# Designing a minibinder against a Snodgrassella adhesin

Our target is a YadA family autotransporter adhesin from Snodgrassella.

Target sequence: TNSTEGAVSVGDASKGVYRQITGVAAGTADTDAVNVAQLKGVDNQVSRINEYVNQINDNVHRVERRAYSGTAMAMALSGAYLPSLNGGEQTVGVGVGAYRGYGAIGVNYKAASKNGKITWGAGVSTTGKEVAVNSVLGFKW

Starting binder: SEVFELLLKSDKGQTITVNIVTDDNGNGLVTIKAYDGDDDDPKVRVTVTIKYDAKDDTVTQDIKEYN

Every gain, loss and tie you will see is a computational estimate rather than a measurement, and so is every structure.

## 1. Ile20 to Leu

We begin in the binder's second strand, changing Ile20 to Leu, and the mutant is predicted to bind far worse than the starting design. Isoleucine here rests against the target's Tyr109. With leucine, no reliable bound structure emerges, so we have no new contacts to inspect. These side chains are the same size and differ in where they branch, which suggests that shape matters, or perhaps isoleucine's greater preference for strands. We keep Ile20.

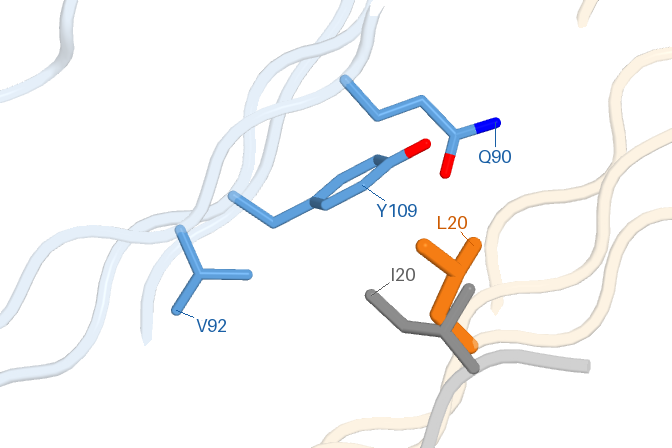
Binder Ile20 to Leu, with the old side chain in gray, the new one in orange, and target residues Gln90, Val92 and Tyr109 in blue. Here and below, any dashes link polar atoms that lie close in one sampled model; the text counts only contacts that most of the models share.

## 2. Val59 to Pro

In the binder's fifth strand we change Val59 to Pro, and the modelled interface improves. Both side chains lie against the target's Trp120, so look at the neighbors. Binder Asp57 now meets target Ser113 and Lys114 and hydrogen bonds to the Lys114 backbone, although binder Val46 loses touch with target Val131.

Proline often disrupts strands, but here its restricted backbone may hold Asp57 in a useful position. This mutant becomes the current lead.

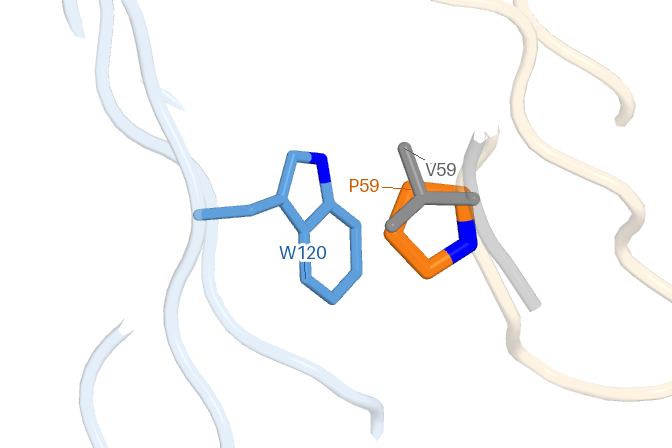
Binder Val59 to Pro, beside target Trp120.

## 3. Phe4 to Val

Next comes Phe4 to Val, in the binder's first strand, a replacement expected to hurt badly. The phenylalanine reaches the target's Val92, whereas the valine mutant cannot be placed on the target with confidence. Valine is also hydrophobic, but it may be too short to fill the space the ring occupied. Phe4 stays.

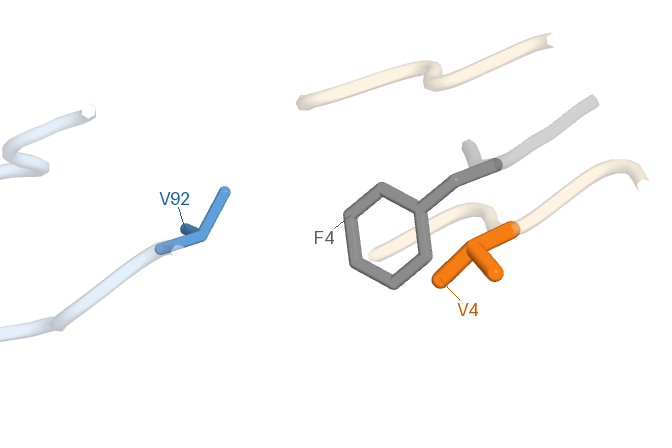
Binder Phe4 to Val, beside target Val92.

## 4. Val30 to Trp

Now we change Val30 to Trp in the binder's third strand, and this mutant ranks far worse than the current lead. Valine sits against the target's Tyr109; with tryptophan, the bound arrangement becomes uncertain. Pairing aromatic rings can be favorable, but this spot probably lacks room for so large a side chain. We retain valine.

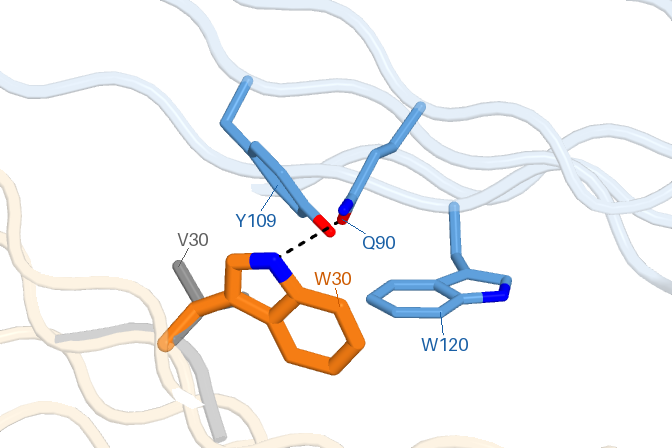
Binder Val30 to Trp, with target Gln90, Tyr109 and Trp120.

## 5. Gly28 to Thr and Gln61 to Glu

Here we combine Gly28 to Thr, in the binder's third strand, with Gln61 to Glu, in its fifth. The mutant is predicted to bind better. Glycine had no consistent contact with the target, and threonine just grazes target Gln90. Glutamate preserves the hydrogen bond that glutamine made to target Ser135.

Threonine may steady the strand, and glutamate adds a negative charge with little change in shape, but we cannot separate their effects. Both go into the current lead.

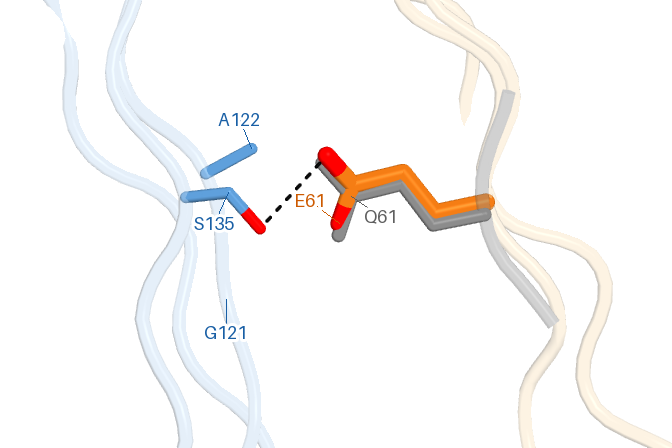
Binder Gln61 to Glu, with target Gly121, Ala122 and Ser135.

## 6. Val48 to His

With Val48 to His, in the binder's fourth strand, the modelled interface deteriorates sharply. Valine makes a nonpolar contact with the target's Val124, and the histidine mutant yields no trustworthy complex. A plausible reading is that a larger, polar ring fits poorly against this greasy surface, where its nitrogens may lack hydrogen bond partners. Val48 remains.

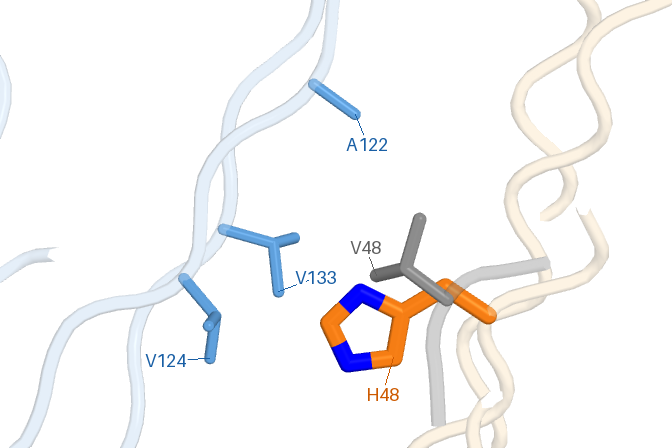
Binder Val48 to His, with target Ala122, Val124 and Val133.

## 7. Ile32 to Val and Glu61 to Ala

We pair Ile32 to Val, in the binder's third strand, with Glu61 to Ala, in its fifth. Together they are expected to hurt a great deal. In the current lead, Ile32 leans on target Val124 and Glu61 hydrogen bonds to target Ser135. Shortening the side chains could weaken either interaction, but the mutant has no dependable bound structure, and we cannot assign blame. Neither replacement goes forward.

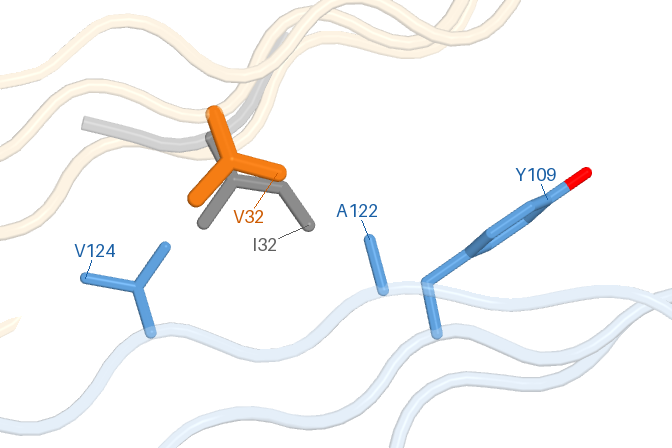
Binder Ile32 to Val, with target Tyr109, Ala122 and Val124.

## 8. Ser10 to Thr

Back in the binder's first strand, we change Ser10 to Thr, and the mutant ranks better. Serine made no lasting target contact, while threonine brushes the target's Ile105. So light a touch hardly explains the result, and threonine's preference for strands may contribute. Thr10 joins the current lead.

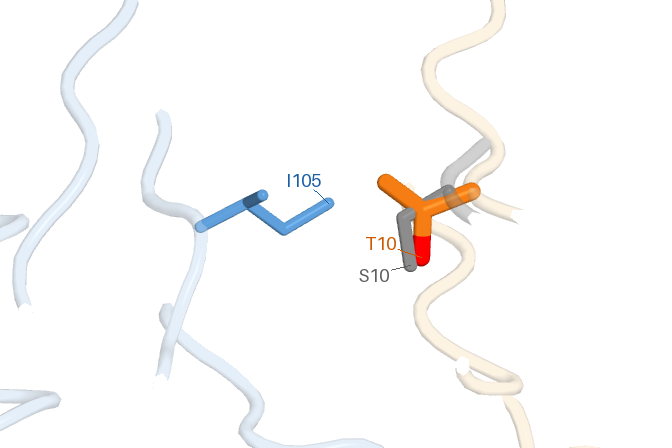
Binder Ser10 to Thr, beside target Ile105.

## 9. Ala34 to Leu

Changing Ala34 to Leu in the binder's third strand gives a mutant predicted to bind much worse. Alanine only skims target Val124, Thr126 and Val131, and leucine engages them more fully.

But watch binder Gln14. It loses its hydrogen bonds to the backbone of target Gly103 and Thr127, along with its contact with Ile105, and bonds to the target's Gly128 backbone instead. The extra bulk seems to buy local packing at the expense of the fit nearby. We keep alanine.

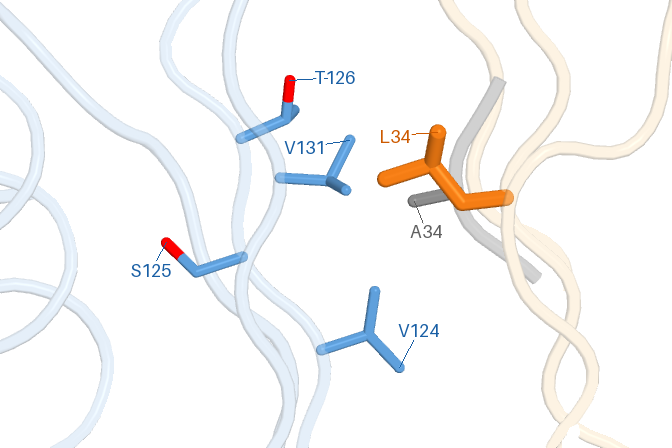
Binder Ala34 to Leu, with target Val124, Ser125, Thr126 and Val131.

## 10. Pro59 to Val

We now change Pro59 to Val, restoring the original residue in the binder's fifth strand, and the mutant ranks worse. The contact with target Trp120 survives, but binder Asp57 lets go of target Ser113 and Lys114, backbone hydrogen bond included. These are the very interactions that arrived with proline, which supports the idea that it acts through Asp57. Pro59 stays.

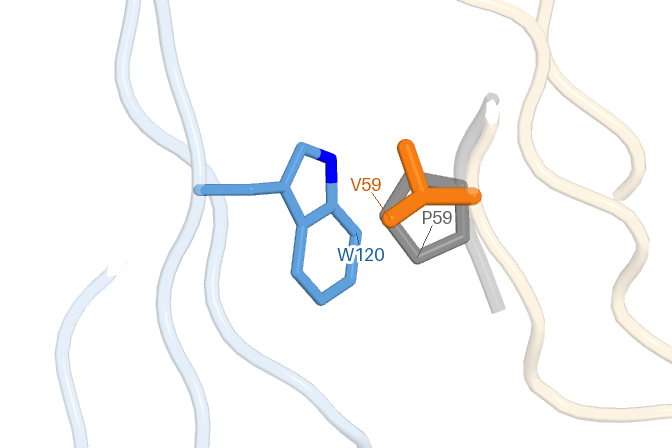
Binder Pro59 to Val, beside target Trp120.

## 11. Asp36 to Ser

At the end of the binder's third strand, Asp36 to Ser is expected to help. Aspartate made only glancing contact with Gly128, in a target loop. Serine settles against both Gly128 and Lys129 of that loop and hydrogen bonds to the Lys129 backbone, while binder Arg45 gives up its own bond there. Binder Ile32 also gains contact with target Tyr109.

Serine is smaller and can donate a hydrogen bond as well as accept one, which may suit a close approach to exposed backbone. This is now the current lead.

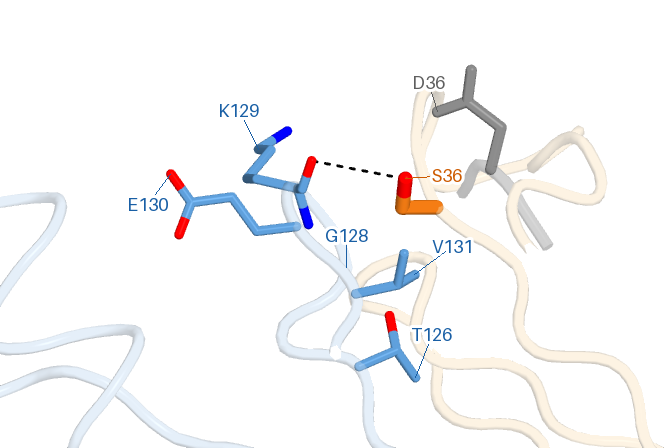
Binder Asp36 to Ser, with target Thr126, Gly128, Lys129, Glu130 and Val131.

## 12. Pro59 to Val

With Ser36 in the binder, we change Pro59 to Val, and the modelled interface deteriorates. Valine still meets target Trp120, and binder Val46 picks up target Val133. This time binder Asp57 loses only its contact with target Ser113. So the hydrogen bond to target Lys114 cannot be the whole story; the Ser113 contact tracks proline's advantage more consistently. We hold on to proline.

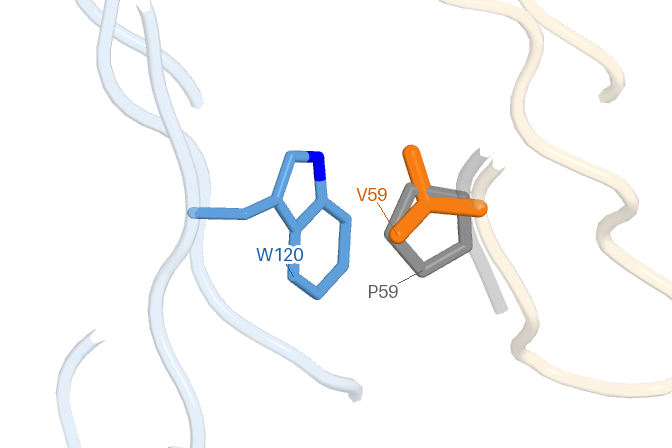
Binder Pro59 to Val, shown with target Trp120.

## 13. Pro59 to Val and Glu61 to Met

This mutant carries Pro59 to Val and Glu61 to Met, both in the binder's fifth strand, and it is predicted to bind far worse. Valine stays on target Trp120, while methionine trades the hydrogen bond to target Ser135 for packing against Trp120 and Gly121. Binder Asp57 detaches from target Ser113 and Lys114. Binder Thr22 gains a hydrogen bond to target Gln90, and binder Val46 reaches target Val133, evidently without compensating.

The drop exceeds that for valine alone, so methionine appears to add to the cost in this setting. The current lead stands.

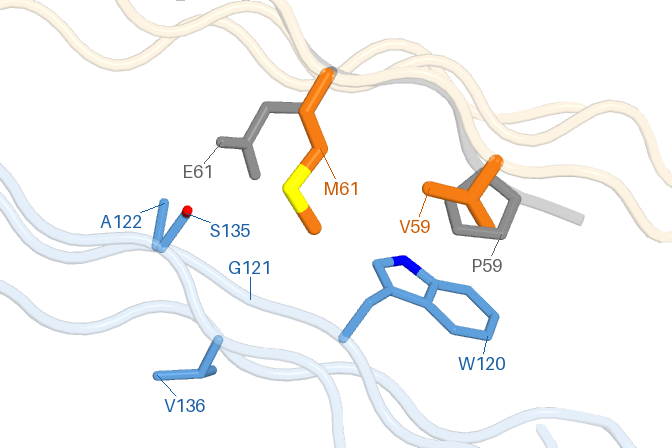
Binder Glu61 to Met and Pro59 to Val, with target Trp120, Gly121, Ala122, Ser135 and Val136.

## 14. Val46 to Phe

In the binder's fourth strand we change Val46 to Phe, which is expected to hurt. Valine touches target Val131 in the current lead, and phenylalanine extends that footprint to Ala132 and Val133. Meanwhile, binder Ala34 loses its contact with target Val131. The ring may cover more surface while nudging the neighboring strand out of place. We stay with valine.

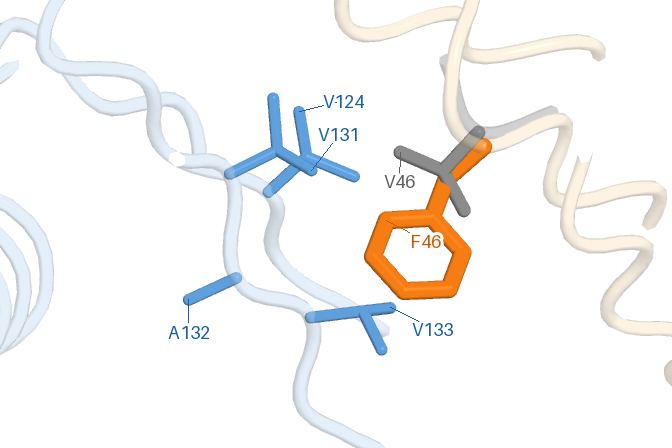
Binder Val46 to Phe, with target Val124, Val131, Ala132 and Val133.

## 15. Glu61 to Met

Taken alone, Glu61 to Met in the binder's fifth strand ranks about the same as the current lead. The hydrogen bond to target Ser135 gives way to packing against Ala122 and Ser135, and binder Val46 gains target Val133. Nonpolar contact apparently can stand in for that bond when the binder has Pro59, although methionine seemed costly alongside Val59. With no clear gain, we keep Glu61.

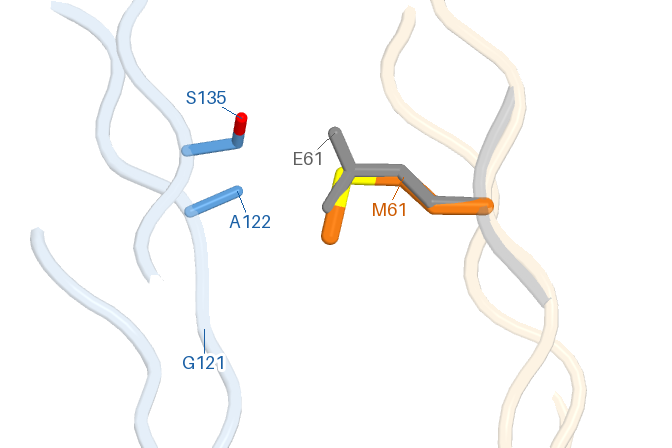
Binder Glu61 to Met, with target Gly121, Ala122 and Ser135.

## 16. Ala34 to Tyr

When we change Ala34 to Tyr in the binder's third strand, the modelled interface deteriorates severely. In the current lead, alanine nestles against target Val124 and Val131. Tyrosine keeps Val131 but exchanges Val124 for Thr126. Binder Gln14 loses its hydrogen bond to the target's Gly103 backbone and its contacts with Ile105 and Thr126, shifting to Gly128, while binder Ile16 gains target Ser125.

Leucine disturbed Gln14 in a similar way, so bulk is the likely common cause. Ala34 stays.

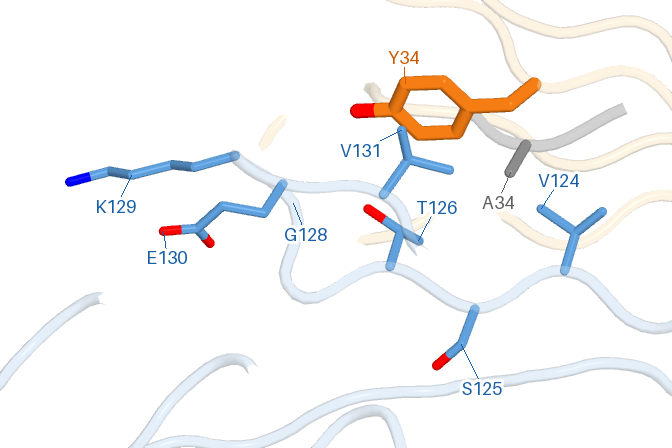
Binder Ala34 to Tyr, with target residues including Val124, Thr126, Gly128 and Val131.

## What this target wants from a binder

The best design overall is mutant 11, which carries Ser10 to Thr, Gly28 to Thr, Asp36 to Ser, Val59 to Pro and Gln61 to Glu. It is predicted to bind far better than the starting design, and its interface is modelled with confidence.

Final binder: SEVFELLLKTDKGQTITVNIVTDDNGNTLVTIKAYSGDDDDPKVRVTVTIKYDAKDDTPTEDIKEYN

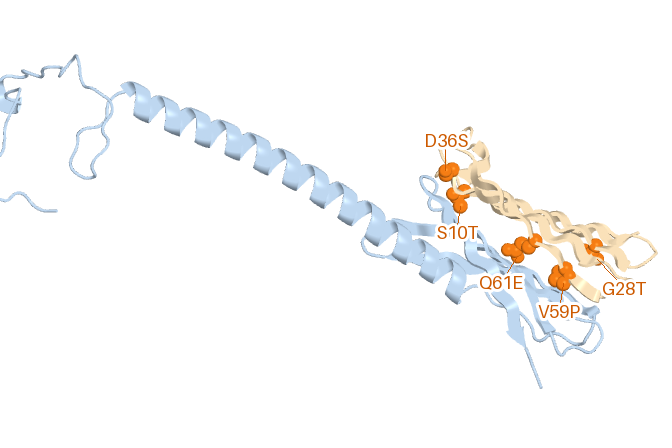
The whole final complex, with the target in pale blue, the binder in pale orange, and side chains that differ from the start as orange spheres.

So what do the predictions favor? First, closely fitted hydrophobic side chains facing the target's strands. Binder Phe4 covers target Val92; binder Ile20, Val30 and Ile32 gather around target Tyr109; and a small Ala34 fits against target Val124 and Val131. Binder Gln14 bonds to the backbone of target Gly103 and Thr127, and binder Ile16 spans the patch around target Val107 and Val124, though neither was itself replaced.

Second, they favor polar side chains at the target's loops. Binder Ser36 bonds to the backbone of target Lys129, which also forms a salt bridge with binder Asp39. Binder Asp57 meets target Ser113 and Lys114, probably helped by the binder's Pro59. Elsewhere in the binder, threonine is preferred to serine at position 10, and position 61 accepts glutamate or methionine while Pro59 is present.

Finally, the predictions favor avoiding extra bulk at binder positions 30, 34 and 46, histidine at 48, valine at 4 or 59, and even leucine at 20. When a larger side chain offers you more contact with this target, check what its neighbors lose.